How does a protein grip a surface where small greasy patches lie among charged side chains and exposed backbone? That was the problem posed by DnrO, from Alphaproteobacteria. The structures and binding effects that follow were predicted by computation, and none was measured.

The target sequence was: MTALALCLVLGQPALAAGPHAHEGPTATTRPQLDHGKKWPTDDVLRRGMNDISLAMRQSLGPIHSNVFTSARYEALAARIQAQVDDVVGNCKLPEQADQQLHLVLEQIIDGAARMKSGTGRDEGAIKIVRALAQYGEYFDHAGWQPLKH

The starting design, a 92-residue minibinder with two helices, was: QRYEEEEEESEEVRELRRRIRRFYLRLYMQFWRAYRRMRRELERRAEEEGGEGESEERERLERQFRERFRKMLRELRELENILEEALERGDV

Predicted starting complex, target first:
Amino acid sequence: MTALALCLVLGQPALAAGPHAHEGPTATTRPQLDHGKKWPTDDVLRRGMNDISLAMRQSLGPIHSNVFTSARYEALAARIQAQVDDVVGNCKLPEQADQQLHLVLEQIIDGAARMKSGTGRDEGAIKIVRALAQYGEYFDHAGWQPLKH
Amino acid sequence: QRYEEEEEESEEVRELRRRIRRFYLRLYMQFWRAYRRMRRELERRAEEEGGEGESEERERLERQFRERFRKMLRELRELENILEEALERGDV
């Protein structure tokens, strides 16, 4: 099975076919609240985000002490991306909450890619920590514990 | 004694790496949006059609879409790895 065959099954998203209006929702770097309230979450989202937060919590000490190897960064990136994939495939949120989740998960995906290769892998970790803080600020996740960094 | 030093990358290599990451991220986000649109359409049709037998058929189709979507994400990740590896060898 190739990515090309799946694109045919899913249909290519065409900009004209499905995008929001050109001057519609901005591609902001920060999420917004739902009229002052945090967005709802489901069990799938909460489990995935808890695992990502735990993975970062277990890694930040060694990262800060500069003893986190390239192999450990790659393993951390893979673990985080796997949880993002599971959330994306399985969580069921209202459309507006889903749009806000895109903003947070985009940063986590980018941070994981930065941790996986090249220079500045620690910058990828910092990006994920910041994205997790945004998640806790904008999403209603009972029991969420902010990372101390 | 040789330490594993972080070799200074040229600005050209850093820029190519940034472009590979952006390419991966854009495709990922497009696949995610397309998958969500398809799943919502299936859910909307389920609400209109009803019936227990039709519900099981739709659940099977939804599982098939989800499984194919996950496979596509793995293939996209493999493509990103291939591009990064080629960059490290200078085969860009």

Each trial changed the parent, the best design so far. Swapped residues always belonged to the binder, and the partners they touched to the target.

The first trial put lysine in place of Glu9, lysine in place of Phe31, leucine in place of Arg66 and histidine in place of Phe69. The originals had touched, respectively, the target's Thr119, Cys7, Asn90 and Val88. With these swaps, the target was predicted to be held far more weakly. No reliable pose emerged, so the cause stayed open.

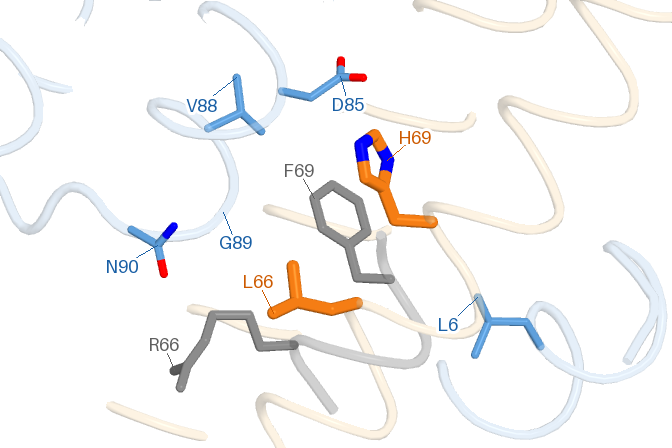
Histidine in place of Phe69 and leucine in place of Arg66, overlaid on the parent's pose near Val88 and Asn90, with old side chains gray, new ones orange and target residues blue. Only one of the repeated predictions is pictured each time, with dashes for its possible hydrogen bonds; the text follows the consensus of the predictions, so the two can differ.

Next came alanine in place of both Arg21 and Gln30, lysine in place of Arg36 and glutamine in place of Arg68. Arg21 had rested on target Ala113 and Arg114, Arg36 had paired with Asp98, and the others made glancing contacts. The modelled hold loosened. Lys36 kept a backbone hydrogen bond to Cys91 without the salt bridge, and Ala21 scarcely reached Ala113, but no single swap could be blamed.

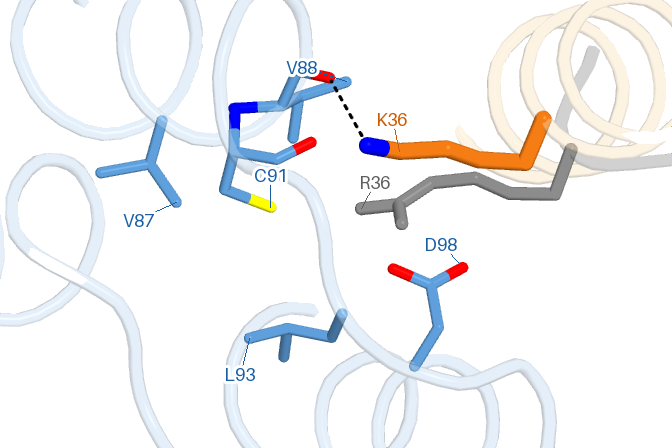
Lysine in place of Arg36, near target Cys91 and Asp98.

The third trial put aspartate in place of Glu7, lysine in place of Tyr28 and isoleucine in place of Leu73. Glu7 had grazed Thr119 and Leu73 had touched Asp85, while Tyr28, on the first helix, hydrogen-bonded to Gln81 and Asp85 and covered Val88 and Ile109. This was likely a far poorer binder than the parent, and no dependable pose was found. Perhaps lysine could not replace a ring offering both packing and a hydroxyl.

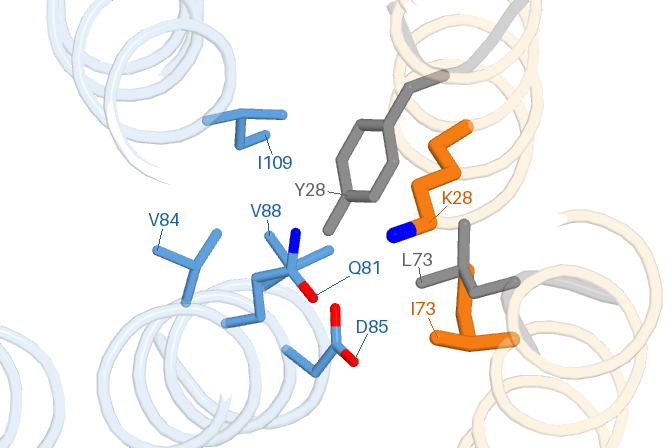
Lysine in place of Tyr28 and isoleucine in place of Leu73, near target Gln81, Asp85 and Ile109.

Then came aspartate in place of Glu5, arginine in place of Glu6, alanine in place of Trp32 and leucine in place of Glu84. Glu5 had no steady partner, Glu6 touched Thr119, Glu84 bonded to Ser117, and Trp32 lay against Val88, Leu101, His102 and Leu105. The swaps seemed to help predicted binding, and this became the parent. Ala32 only brushed Val88 and His102, while Leu84 rested on Ser117. Removing the bulky ring may have let the helices settle differently, though that swap was not isolated.

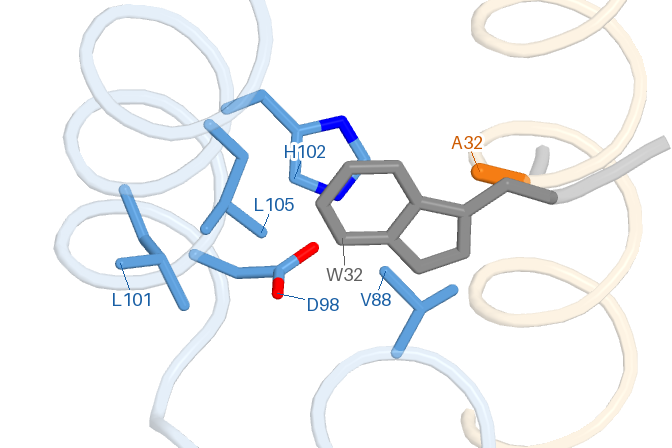
Alanine in place of Trp32, near target Val88, His102 and Leu105.

The fifth trial put lysine in place of both Glu4 and Glu9, glutamate in place of Arg6 and tryptophan in place of Leu25. The loop residues had made little contact, whereas Leu25 sat against Glu106, Ile109 and Asp110. Versus the parent, the variant was predicted to bind far worse. It had no trustworthy pose; tryptophan may have been too large for that spot.

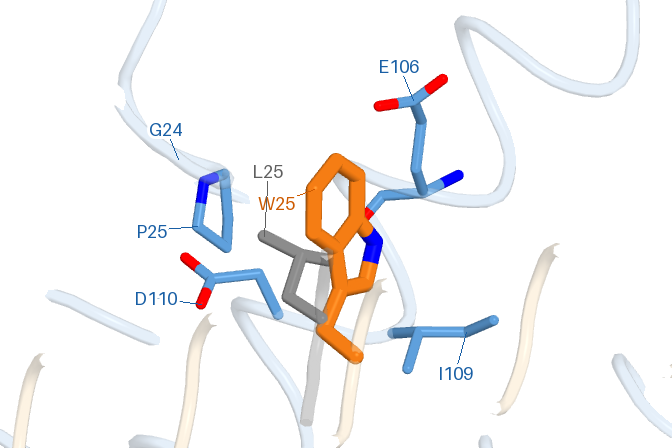
Tryptophan in place of Leu25, near target Glu106, Ile109 and Asp110.

The sixth put asparagine in place of Gln1, alanine in place of Arg21, valine in place of Arg39 and methionine in place of Arg70. Gln1 had been free, Arg21 touched Ala113 and Arg114, Arg39 bonded to the backbone of Gly89 and Cys91, and Arg70 skimmed Asp86 and Asn90. The variant was probably an equally good binder. Val39 lost contact and Met70 met Asp85, so losses and gains may have balanced.

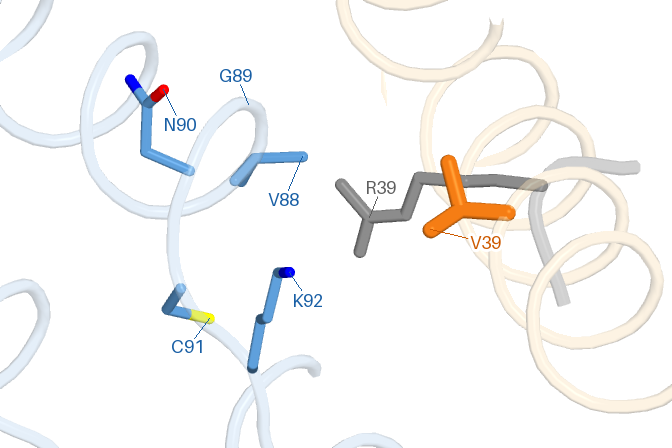
Valine in place of Arg39, near target Gly89, Cys91 and Lys92.

Next were valine in place of Leu25, lysine in place of Arg36 and phenylalanine in place of Arg70. Leu25 had occupied the Ile109 patch, Arg36 had bound Asp98 and the backbone of Val88 and Cys91, and Arg70 was hardly engaged. With these swaps, the target was expected to be held more tightly, and they were carried forward. Val25 and Lys36 kept those partners, Phe70 lay on Asp85 and Gly89, and binder Arg21 gained a salt bridge to Asp110. Glycine leaves backbone exposed for a flat ring to cover, which plausibly contributed.

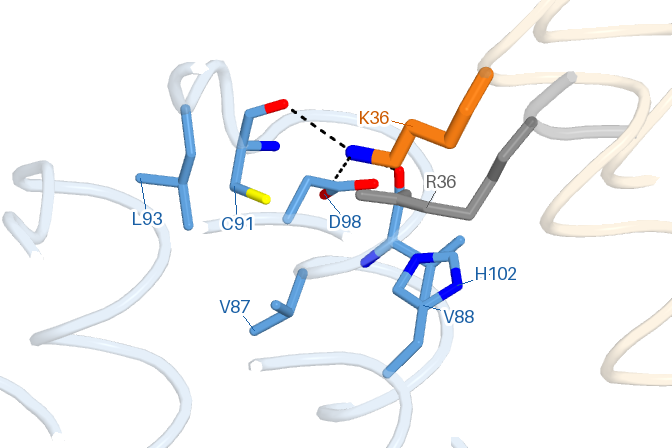
Lysine in place of Arg36, near target Val88, Cys91 and Asp98.

The eighth trial put glutamine in place of both Met29 and Arg40, glutamate in place of Arg39 and serine in place of Arg66. Met29 had touched His102 and Glu106, and the arginines had bonded to Asn90 and the backbone of Cys91 and Leu93. The computed hold loosened greatly, leaving no credible pose. Stripping hydrogen-bond donors and positive charge from beside carbonyls and acids was one possible cause.

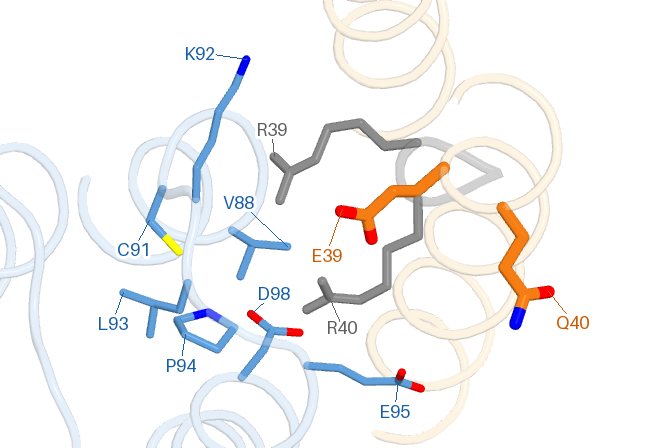
Glutamate in place of Arg39 and glutamine in place of Arg40, overlaid on the parent's pose near target Cys91, Leu93 and Glu95.

The ninth put histidine in place of Leu16, lysine in place of both Arg33 and Arg40, and aspartate in place of Leu83. Leu16 had no steady partner, Arg33 grazed His102, Arg40 reached Leu93 and Glu95, and Leu83 touched Ala5. This was likely a much poorer binder. Lys40 paired with Glu95 but lost the Leu93 backbone bond, and Asp83 let go. Replacing helical leucines with polar residues may also have unsettled the binder's fold.

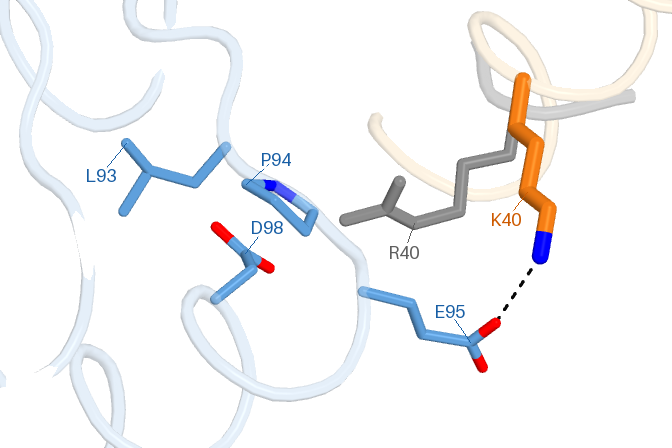
Lysine in place of Arg40, near target Leu93 and Glu95.

Then came leucine in place of Tyr24, methionine in place of Tyr28, and glutamine in place of both Glu62 and Arg77. The tyrosines had covered Ile109 and bonded to Gln81 and Asp85, while Glu62 paired with Lys92 and Arg77 with Asp85. The swaps seemed to hurt predicted binding badly. No pose was convincing, possibly because so much of the polar network went at once.

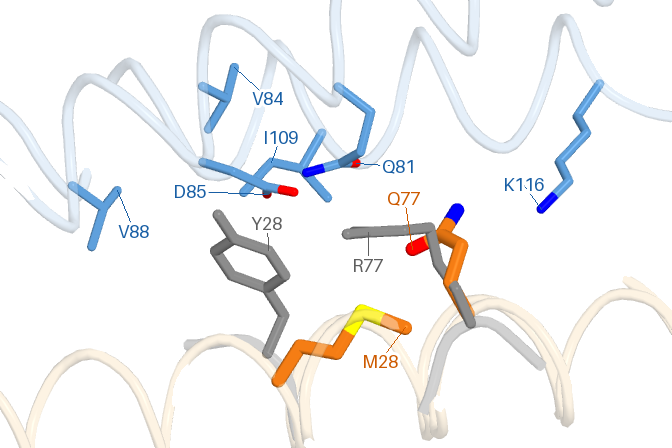
Methionine in place of Tyr28 and glutamine in place of Arg77, overlaid on the parent's pose near target Gln81, Asp85 and Ile109.

The eleventh trial put valine in place of Arg2, glutamine in place of both Arg6 and Glu62, and lysine in place of Met29. Only Met29, against His102 and Glu106, and Glu62, against Lys92, had been engaged. Versus the parent, it was modelled to bind worse. Lys29 formed salt bridges with Glu23 and Glu106, which apparently did not repay the lost contacts with His102 and Lys92.

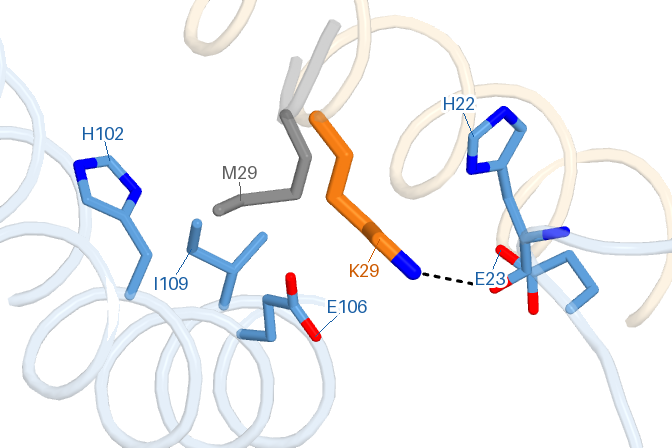
Lysine in place of Met29, near target Glu23, His102 and Glu106.

The twelfth put alanine in place of both Met72 and Arg77, and aspartate in place of Asn81. Met72 had been free, Arg77 had engaged target Gln81 and Asp85, and binder Asn81 had bonded to Lys116. This was probably as good a binder as the parent, which stayed. Ala77 lost contact, while Asp81 made a salt bridge with Lys116 that perhaps compensated.

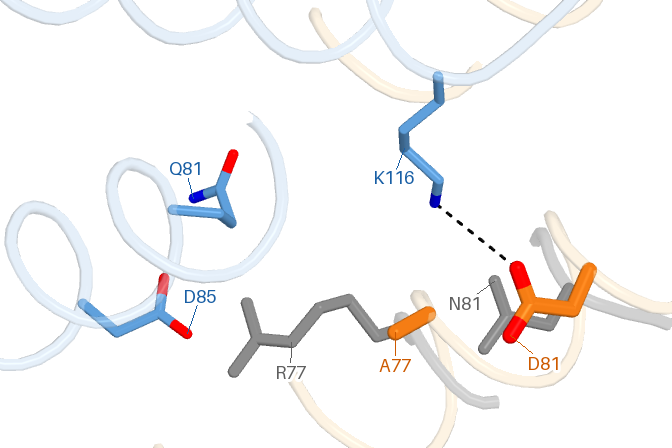
Alanine in place of Arg77 and aspartate in place of Asn81, near target Gln81, Asp85 and Lys116.

Next were tyrosine in place of Arg2, glutamine in place of Asp5 and aspartate in place of Glu43. Only Glu43 had even brushed the target, at Lys92. The target was predicted to be held about equally tightly. None of the new residues found a steady partner, which presumably explained the indifference.

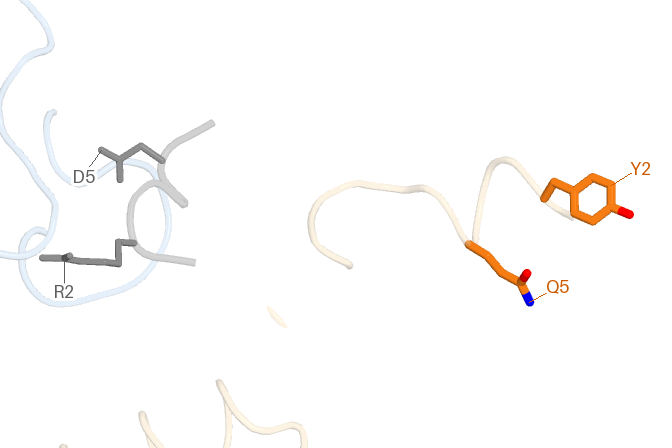
Glutamine in place of Asp5 and tyrosine in place of Arg2, with the parent overlaid on the new pose and no target residue nearby.

The fourteenth trial put glutamine in place of Arg17, histidine in place of Val25 and leucine in place of Arg40. Arg17 had engaged Ser117 and Gly118, Val25 the Ile109 patch, and Arg40 Leu93 and Glu95. The modelled hold loosened sharply. Gln17 and Leu40 made no lasting contact and His25 kept only Glu106, suggesting that the first helix had lost support along its length.

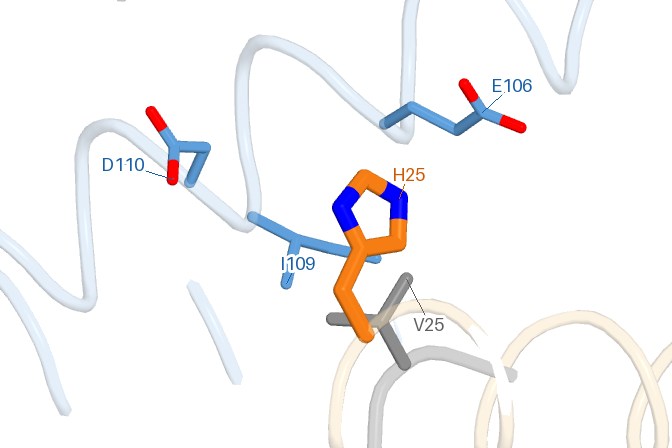
Histidine in place of Val25, near target Glu106, Ile109 and Asp110.

The fifteenth put arginine in place of Tyr3, asparagine in place of Arg19 and aspartate in place of Glu80. Tyr3 had touched Thr69, Arg19 was free, and Glu80 paired with Lys116. The variant was likely on par with the parent. Arg3 lost contact, but Asp80 kept the salt bridge, so a shorter acid apparently sufficed.

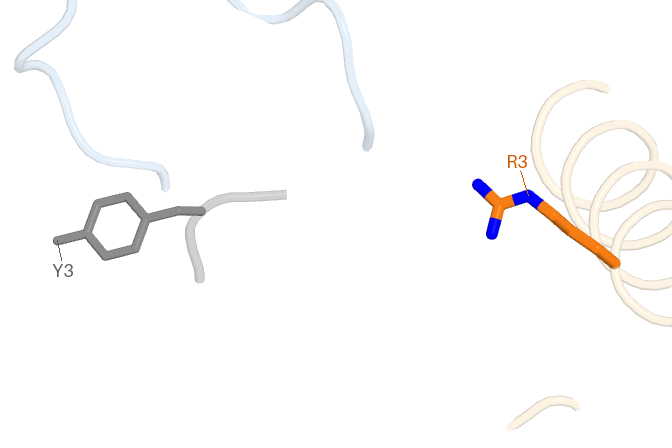
Arginine in place of Tyr3, with the parent overlaid on the new pose and no target residue close enough to draw.

Then came glutamate in place of Asp5, asparagine in place of Arg21 and phenylalanine in place of Arg40. Asp5 had been free, Arg21 paired with Asp110 beside the target's like-charged Arg114, and Arg40 bonded to Leu93. The swaps seemed not to matter for predicted binding. Asn21 touched Ala113, and Phe40 spread over Pro94, Glu95 and Asp98. Added packing and relieved repulsion may have offset the lost polar bonds.

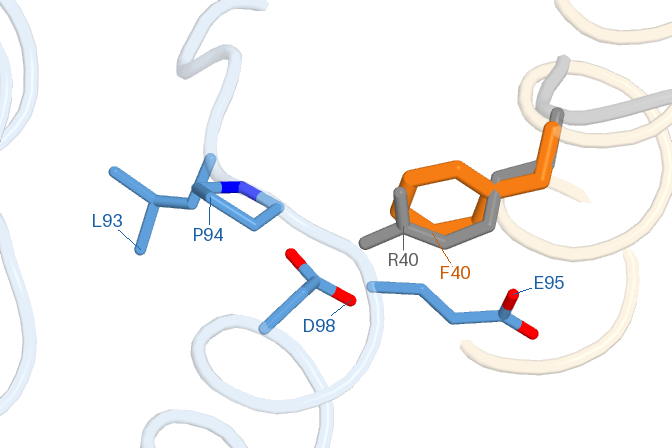
Phenylalanine in place of Arg40, with the parent overlaid on the new pose near target Pro94, Glu95 and Asp98.

The seventeenth trial put histidine in place of Lys36, tyrosine in place of Phe70 and isoleucine in place of Leu83. Lys36 had engaged Val88, Cys91 and Asp98, Phe70 covered Asp85 and Gly89, and Leu83 touched Ala5. Versus the parent, it was computed to bind about equally well. His36 hydrogen-bonded to Val88, Asp98 and His102, Tyr70 added bonds to Asp85 and Asn90, and Ile83 lost contact. The new bonds may merely have replaced those lost.

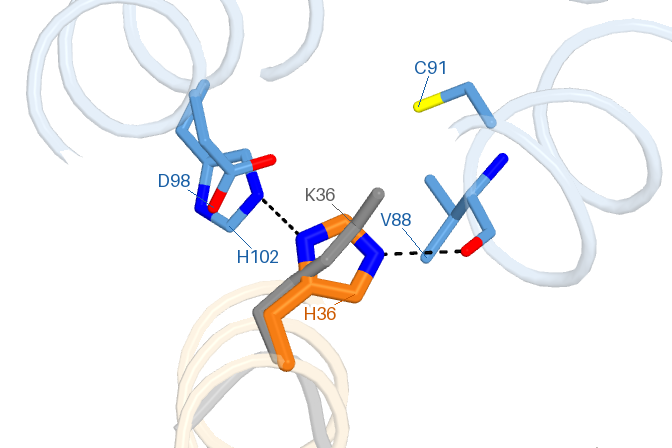
Histidine in place of Lys36, with the parent overlaid on the new pose near target Val88, Asp98 and His102.

The eighteenth put glutamate in place of both Tyr3 and Tyr28, lysine in place of Glu9 and phenylalanine in place of Val25. Tyr3 had touched Thr69, Glu9 grazed Gly118 and Thr119, and Val25 and Tyr28 shared Ile109, the tyrosine also bonding to Asp85. This was probably the weaker binder by far. Phe25 still reached Ile109, but the other new residues had no steady partner. Target Asp85 plausibly repelled Glu28.

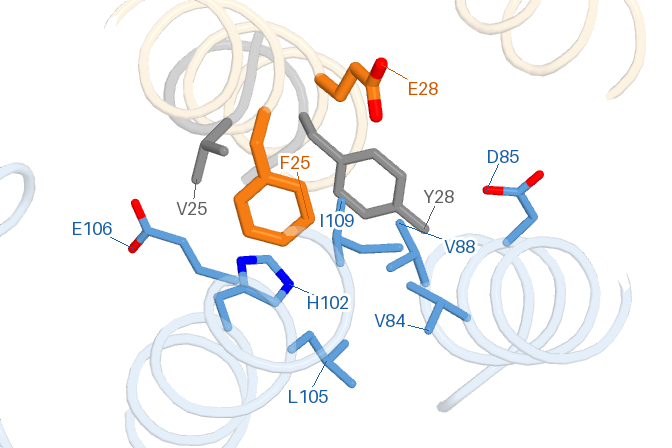
Phenylalanine in place of Val25 and glutamate in place of Tyr28, near target Asp85, Leu105 and Ile109.

The best design was therefore the seventh trial's, which also carried the fourth trial's swaps and was predicted to bind far better than the start. Its sequence was: QRYEDREEESEEVRELRRRIRRFYVRLYMQFARAYKRMRRELERRAEEEGGEGESEERERLERQFRERFFKMLRELRELENILLEALERGDV

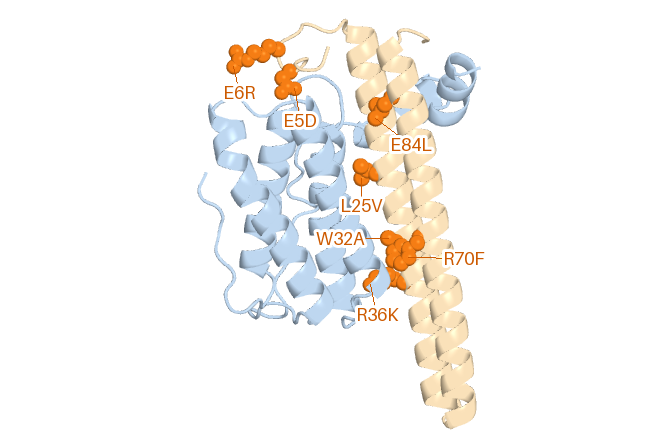
The final complex, with the target pale blue, the binder pale orange and side chains that differ from the start as orange spheres.

So what did this target want? Because swaps came in groups, the lessons remained inferences. On the binder's first helix, the predictions favored tyrosines at 24 and 28, facing target Gln81, Asp85 and Ile109, with a compact aliphatic residue at 25, methionine at 29 and a small residue at 32. They favored arginine at 17, toward Ser117, and a hydrogen-bond donor at 36, toward Asp98 and nearby backbone, while arginine or phenylalanine served at 40. On the second helix, they favored an aromatic ring at 70, over Gly89, and acids at 62 and 80, facing Lys92 and Lys116. The changes to avoid, by these predictions, were a ring at 25, a charge at 28, a polar residue at 29, and the removal of several polar anchors around Asp85 together.